The starting design was a 66-residue helical minibinder, modelled against an endoribonuclease, or possibly one domain of it.

Target sequence: MNRYKLRRILEAEFKEINRKIEEARLASGHGHRFHLEYTYHFIDDLLLRNINIDDTLSLIKGLKEKIHEVDSYMSLPYPPHLDEKRVEGVEYRPIRLEITNGSLWIGITPSKIPPSSEYSSSLTCRMAIVNSRRLTSNVTTKVIKMEGL

Starting binder: GFYSRLSDDDQYDLGFLFDVLAHPDFSPEEKRRRIEEASREDPRFAAVVELARSDPEGRRYLRRFQ

Predicted complex (target, then binder):
């Protein structure tokens, strides 16, 4: 498997995943639109770490069951730069979102653009790793655990 | 600043470093052990850790979370 073959597979699969996510969002009544993207860093992780592609896609597909958690996450204000003072009493969006089944982890960054019912915000898959000891309580990361995976 | 000059992928990896360093329940030894383990498992993470430790502004950020 090479980068170009894997990219073609992911292109088709993410298109379908994003269609299903939009259907689930509409059914749930949540108004903030989002869609999943990926990077070559994510593709390289899958290849270099020999991560099962079907397991990866199964984990990502689980987000359609977590629309409420994603919407809540995206509704938090994006934090100020690490150098800048946070406003006391404000809960900020963790700069990273990770999804996991307990051993497989997919790392995601959100668009900095405020969430909208009109514009679909990108959630970009940047990292994949298999590590059963990875942190589930994080300062900069929101973790969504997927059931039955 | 230092953080904003990094690529998006380097910023992602640096976030894991900060999560370990800022963890309220980790001893300094546990923090060191987790960083060393992650560095052995991923050369890209190791490079980001070294970059943060070698840069004066990077070292200032690391001290903030310890």
């Amino acid at each position: 498997m090479n980068r170009y073959k894997l990219r073609r597979i992911l292109e088709a699969e993410f298109k379908e995943i994003n269609r299903k996510i939009e259907e689930a969002r509409l059914a749930s009544g949540h108004g903030h639109r989002f869609h999943l993207e990926y990077t070559y860093h994510f593709i390289d992780d899958l290849l270099l770490r020999n991560i099962n592609i079907d397991d990866t896609l199964s984990l990502i597909k689980g987000l359609k069951e977590k629309i409420h958690e994603v919407d809540s996450y995206m509704s938090l204000p994006y934090p100020p730069h690490l150098d800048e003072k946070r406003v006391e009493g404000v809960e900020y969006r963790p700069i990273r979102l990770e999804i996991t089944n307990g051993s497989l982890w997919i790392g995601i960054t959100p668009s900095k653009i405020p969430p909208s019912s009109e514009y679909s915000s990108s959630l970009t898959c940047r990292m994949a790793i298999v590590n059963s000891r990875r942190l589930t309580s994080n300062v900069t990361t929101k973790v969504i655990k997927m059931e039955g995976l | 600043g230092f953080y904003s000059r990094l690529s998006d992928d380097d910023q992602y990896d640096l976030g894991f470093l900060f999560d370990v360093l800022a963890h309220p329940d980790f001893s300094p030894e546990e923090k060191r052990r987790r960083i060393e383990e992650a560095s052995r498992e991923d050369p890209r993470f190791a490079a980001v850790v070294e970059l943060a430790r070698s840069d004066p502004e990077g070292r200032r950020y690391l001290r903030r979370f310890q």

The binder's first helix lay across the target's strands, with Y12 against target R96, G107, T109 and M127. Its second and third helices made mostly polar contacts, while both ends of the chain met the target loop around L82. All structures were computed rather than measured, as was every verdict on whether binding rose, fell or held.

## Step 1: D8P, G15A, F16M

Binder D8 formed a salt bridge with target R126, the G15 backbone hydrogen-bonded to target T140, and F16 rested on target R134 and L135. With D8P, G15A and F16M, predicted affinity diminished versus the starting design. No reliable pose emerged to show which mutation was responsible.

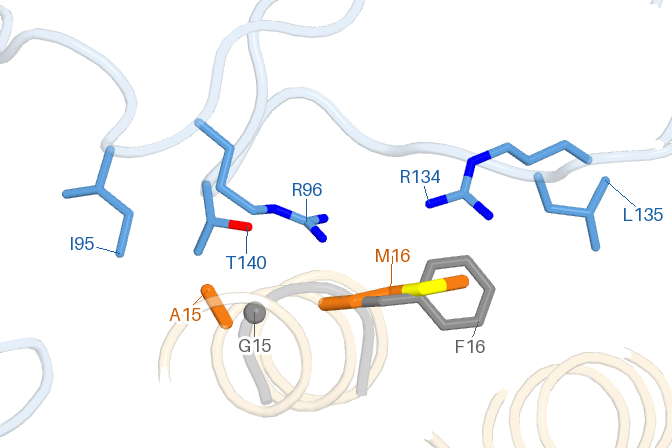
F16M and G15A near target R96, L135 and T140, with old side chains gray, new ones orange and target residues blue. Here and below, any dashes link polar atoms that lie close in one sampled model; some don't hold up in repeat predictions, and the text doesn't count them.

## Step 2: Y12F, A38D

Y12F removed the hydroxyl from a ring that hydrogen-bonded to target E98, and A38D added charge at a position without steady contacts. There was reason to expect much weaker binding. The variant could not be placed confidently, so contacts left the loss unexplained.

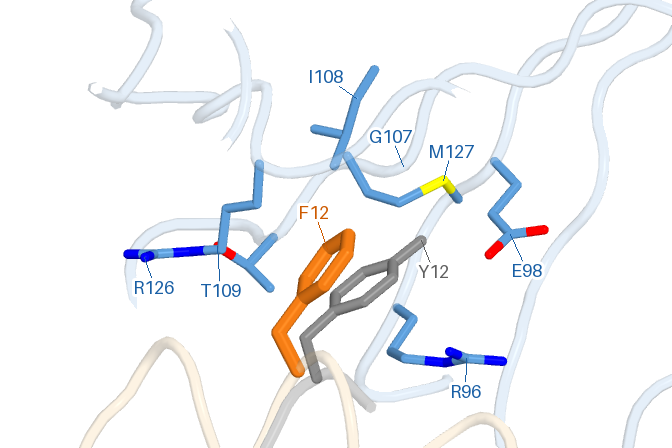
Y12F, laid onto the earlier pose, among target R96, E98, T109 and M127.

## Step 3: G15A, Y61F

G15A added a methyl group beside target T140, and Y61F altered a ring that hydrogen-bonded to target D83. The modelled interaction was strengthened, and this became the running best.

Binder A15 kept the backbone bond and nestled against target R96 and T140, while F61 met target L82. Filling a small gap and pairing a nonpolar ring with leucine could both have helped.

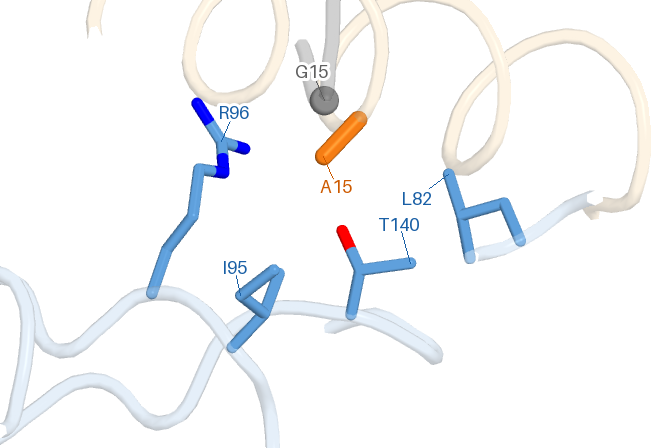
G15A beside target L82, I95, R96 and T140.

## Step 4: Y3I, A15D

Binder Y3 lay along target H81, L82 and D83, and A15 touched target R96 and T140. With Y3I and A15D, predicted recognition was far poorer than in the running best. No dependable pose resulted. Aspartate may have been too large and polar for alanine's niche, although losing the ring could also have mattered.

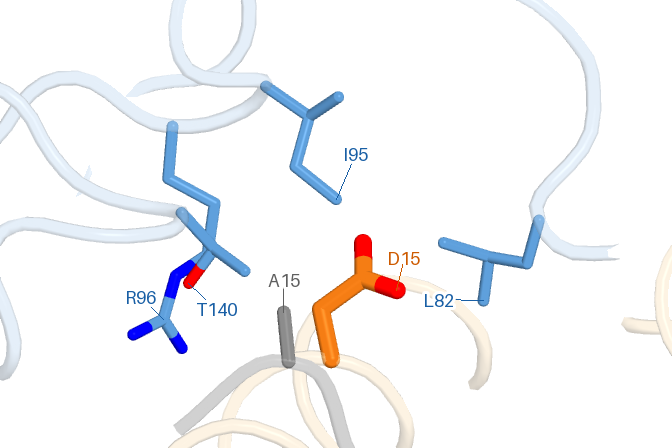
A15D beside target L82, I95, R96 and T140.

## Step 5: F2L, Y12M, E37D

The binder's F2 backbone bonded to target D83, Y12 covered the target's strands, and E37 paired with target R133. When F2L, Y12M and E37D were tried, binding dropped sharply, per the model. Placement was uncertain, but flexible methionine may have been a poor substitute for a flat ring.

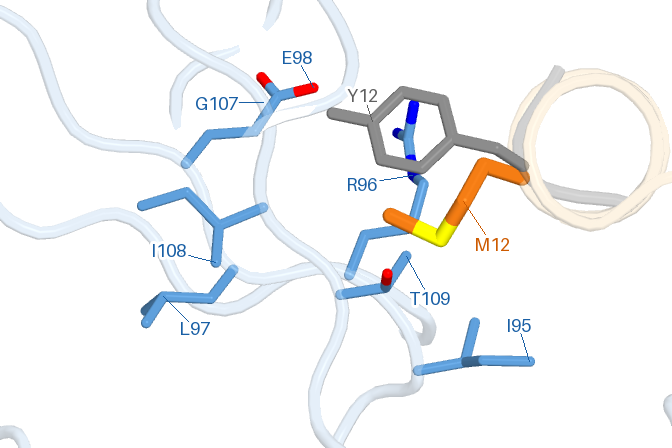
Y12M, laid onto the earlier pose, near target R96, E98 and T109.

## Step 6: E37L, E41D

E37L removed the charge facing target R133, and E41D shortened a residue hydrogen-bonded to target N131. The computed association was weaker than in the running best. Binder L37 found no steady partner and D41 only grazed target R49, suggesting that the original polar contacts had been useful.

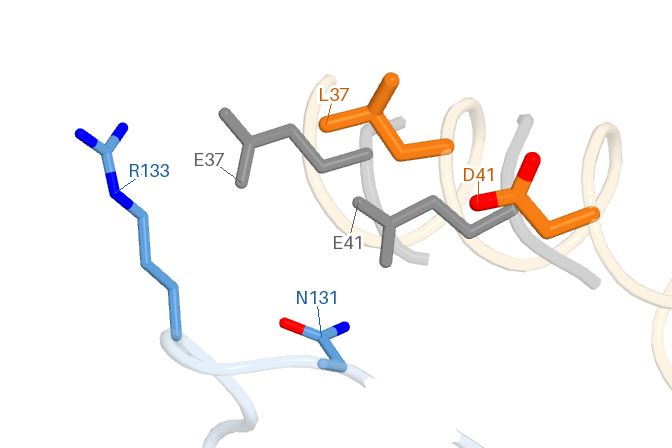
E41D and E37L near target N131 and R133.

## Step 7: E37L, R44E

E37L again removed the partner of target R133, while R44E reversed a charge that paired with target D45, beside target H41 and R49. Predicted affinity diminished versus the running best. Binder L37 leaned on target R133, and E44 kept a hydrogen bond to target H41 but faced the negative target D45. Lost salt bridges and new repulsion were plausible causes.

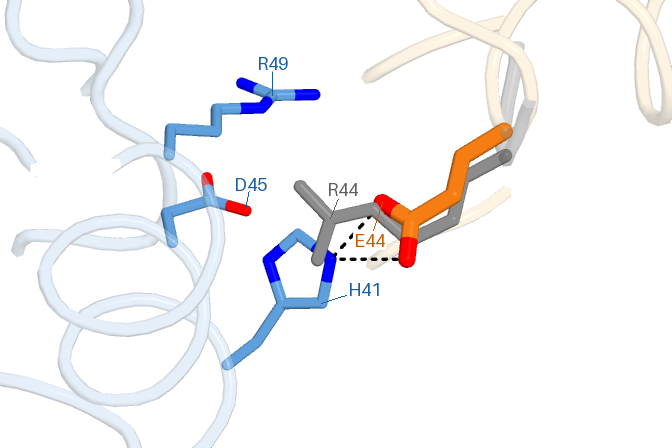
R44E among target H41, D45 and R49.

## Step 8: S4T, Y12F

S4T added a branch beside target H81, and Y12F removed the hydroxyl that reached target E98. The pair was expected to make binding far weaker. No trustworthy pose was found. Both Y12F variants so far had fared badly, but neither tested that mutation alone.

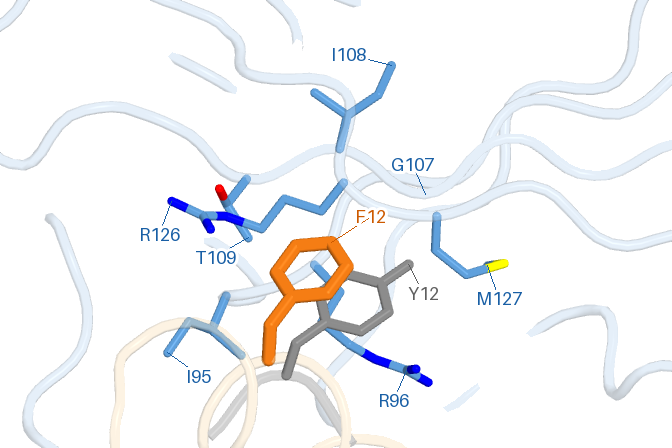
Y12F, laid onto the earlier pose, near target R96, G107, T109 and M127.

## Step 9: D9L, F16L, F61Y

Binder D9 touched target H41 and paired with target R126, while F16 met target R96 and F61 met target L82. With D9L, F16L and F61Y, the modelled interaction was greatly weakened. The pose was unresolved, though losing the D9 salt bridge was one candidate explanation.

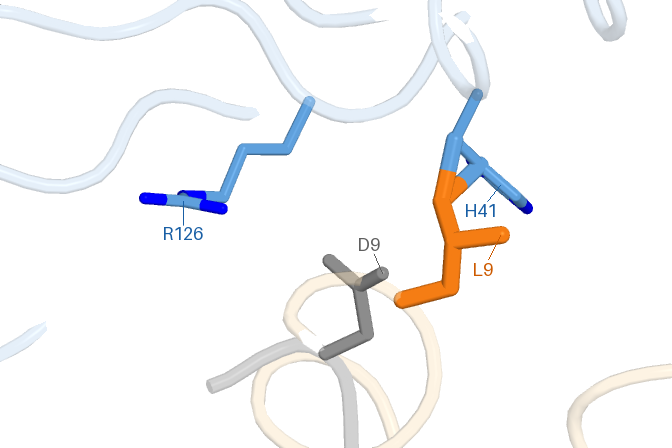
D9L beside target H41 and R126.

## Step 10: Y3V, Y12E, L14Y

Y3V removed a ring from the target's L82 loop, Y12E removed another from its strands, and L14Y enlarged a residue without steady contacts. Predicted recognition was far poorer than in the running best, with no convincing pose. Glutamate may have sacrificed ring packing while repelling target E98.

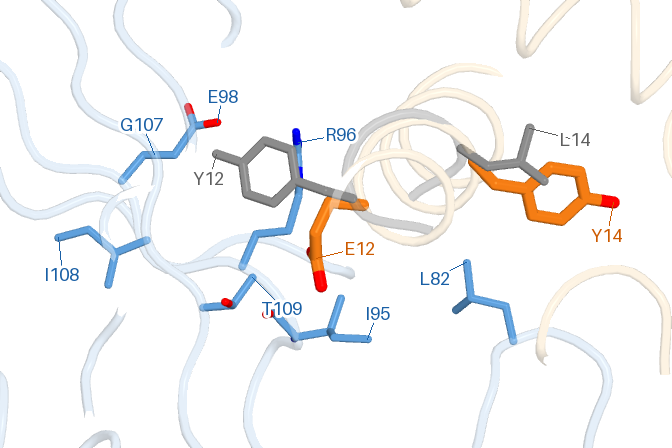
Y12E and L14Y, laid onto the earlier pose, near target L82, R96 and E98.

## Step 11: F16K, R64P

Binder F16 rested on target R96, and R64 brushed target L82 and D83. With F16K and R64P, binding fell steeply, per the model. No clear pose emerged. Lysine could have repelled target R96, and proline could have disrupted the fourth helix.

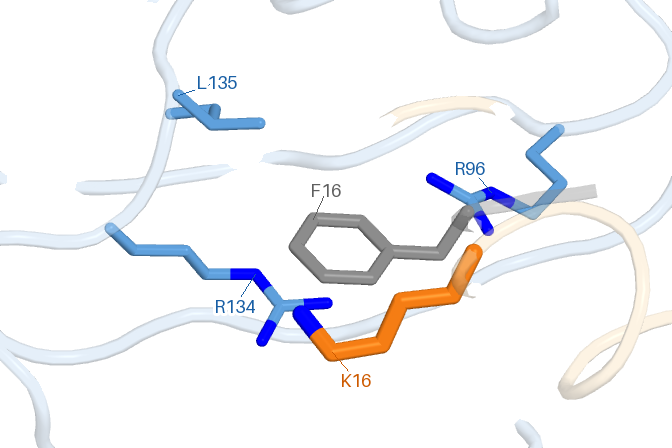
F16K near target R96, R134 and L135.

## Step 12: D9L, L14V, A15S

D9L removed the charge paired with target R126, L14V changed a residue with no steady partner, and A15S added a hydroxyl beside target R96 and T140. The computed association was much weaker than in the running best. With placement again uncertain, suspicion fell on D9L, shared with step 9, though valine and serine also suit helices less well.

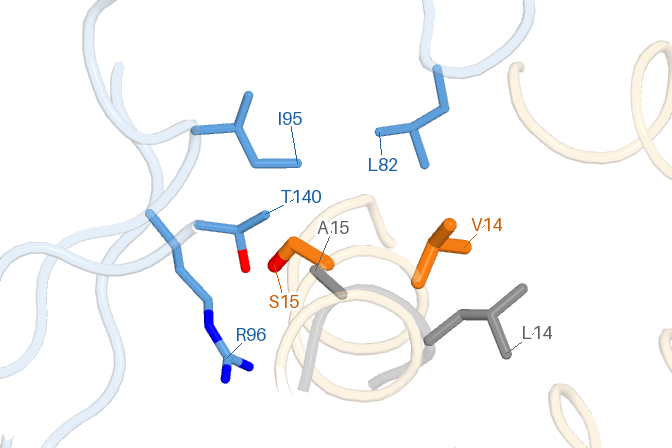
A15S and L14V near target L82, R96 and T140.

## Step 13: F26W, E37K, R44M

Binder F26 touched target L135, while E37 and R44 formed salt bridges with target R133 and D45, respectively. With F26W, E37K and R44M, predicted affinity diminished greatly. No reliable pose was obtained, but the new side chains could not have supplied either salt bridge, which probably contributed.

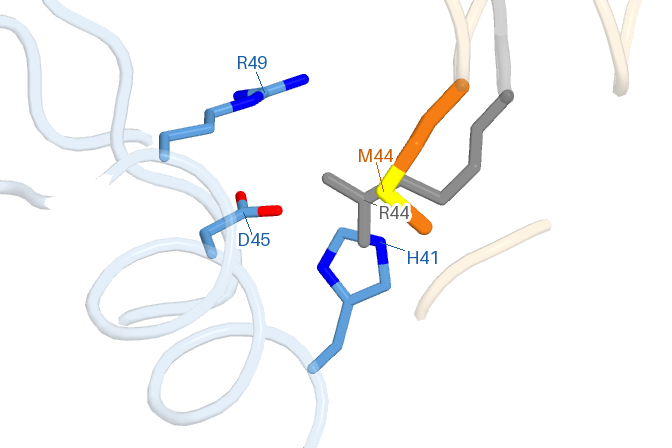
R44M among target H41, D45 and R49.

## Step 14: Y12F, L14A, F18V

Binder Y12 hydrogen-bonded to target E98, L14 had no steady contact, and F18 touched target L82, V139 and T140. There was reason to expect far stronger binding from Y12F, L14A and F18V, and this became the running best.

Binder F12 stayed on the strands, adding contact with target R126 and a backbone bond to target R96. A14 remained unengaged, and V18 still reached target L82 and T140. The hydroxyl was therefore dispensable here. Smaller neighbours perhaps let the helix settle better, although the contacts did not explain the contrast with steps 2 and 8.

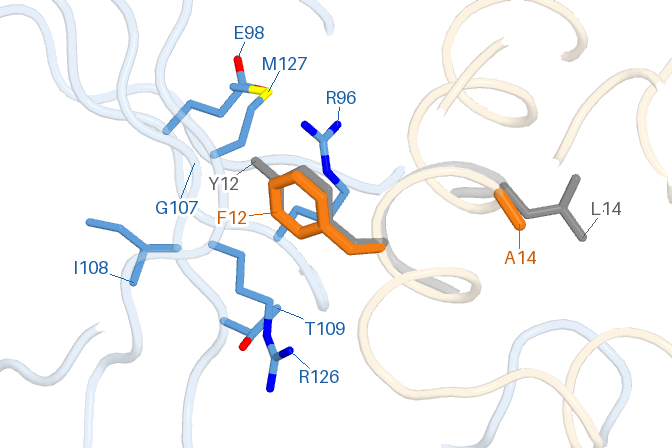
Y12F and L14A with target R96, E98, T109 and R126.

## Step 15: D8P, R32A, A38D

D8P removed a salt bridge to target R126, while R32A and A38D changed positions without steady contacts. The modelled interaction was strengthened, and all three were carried forward. Binder P8 only skimmed target R126, D38 brushed target N131, and A32 had no steady partner. These contacts offered little explanation, though proline is often tolerated near a helix's start.

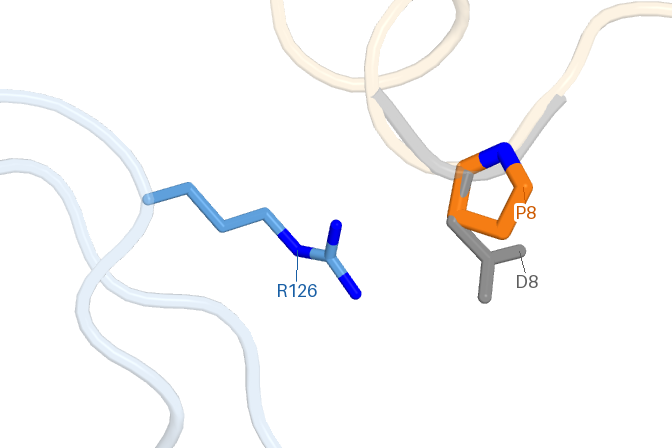
D8P beside target R126.

## Step 16: F16M, F26D, F61D

Binder F16 lay against target R96, R134 and L135, F26 against target L135, and F61 against target L82 and D83. With F16M, F26D and F61D, predicted recognition was far poorer than in the running best.

The pose changed: M16 moved onto target G107, I108 and M127, D26 paired with target K112, and D61 lost steady contact. Removing three rings probably cost more than the new salt bridge repaid.

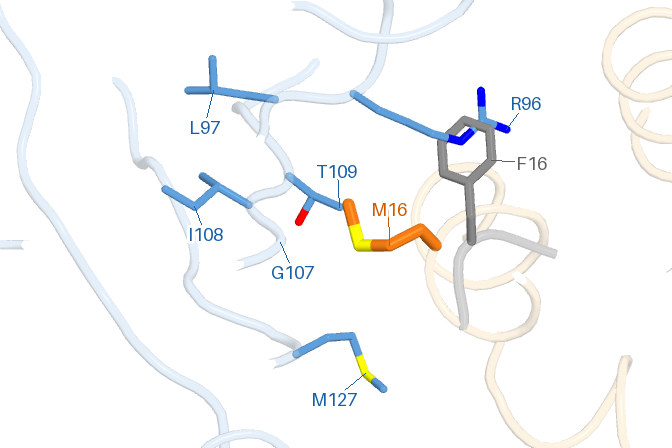
F16M near target R96, G107 and M127, with the old binder laid onto the new pose.

## Step 17: S4Y, E37L

Binder S4 contacted target H81 and D83, and E37 lightly touched target R133. When S4Y and E37L were tried, binding dropped, per the model. Both replacements kept those contacts, but binder F2 and Y3 lost some of their hold on the target loop, possibly because of the bulkier Y4.

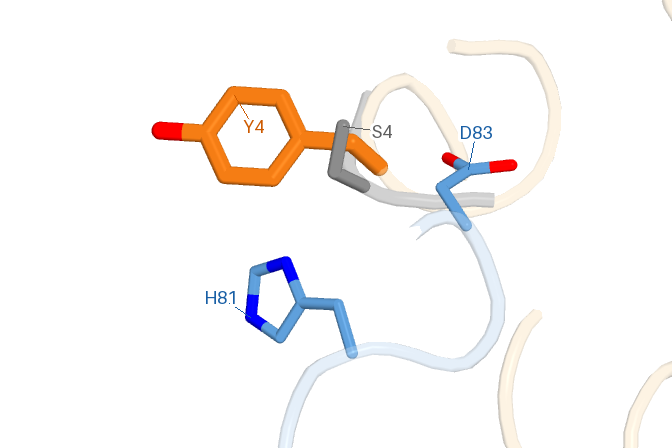
S4Y beside target H81 and D83.

## What the predictions favored

The best design came from step 15 and was predicted to bind far better than the start. It carried D8P, Y12F, L14A, G15A, F18V, R32A, A38D and Y61F, and its interface was modelled with confidence.

Final binder: GFYSRLSPDDQFDAAFLVDVLAHPDFSPEEKARRIEEDSREDPRFAAVVELARSDPEGRRFLRRFQ

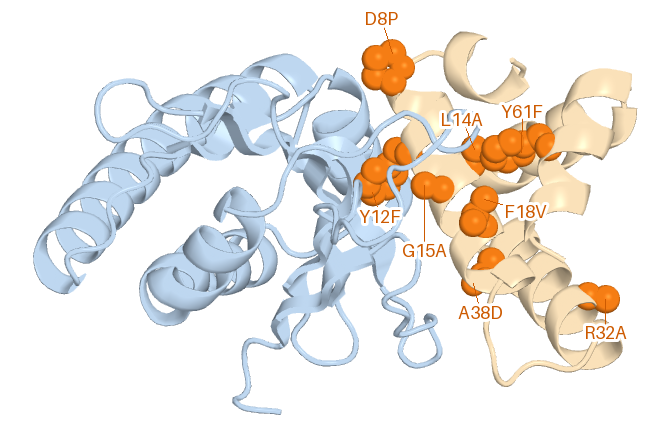
The final complex, with the target pale blue, the binder pale orange and side chains changed from the start as orange spheres.

Because mutations always came in groups, individual preferences remained inferences. On the binder's first helix, the predictions favored aromatic rings at 12 and 16, alanine at 15, and smaller nonpolar residues at 14 and 18 alongside F12. Binder Y3, S4 and F61 held the target's L82 loop, while F26 covered target L135. Polar contacts completed the interface: binder D9 with target R126, D19 with target T140 and T141, D42 with target R49, and R44 with target D45.

The predictions disfavored combinations that removed rings at binder positions 3, 12 or 16, placed polar residues at 15, or replaced D9, E37 or R44.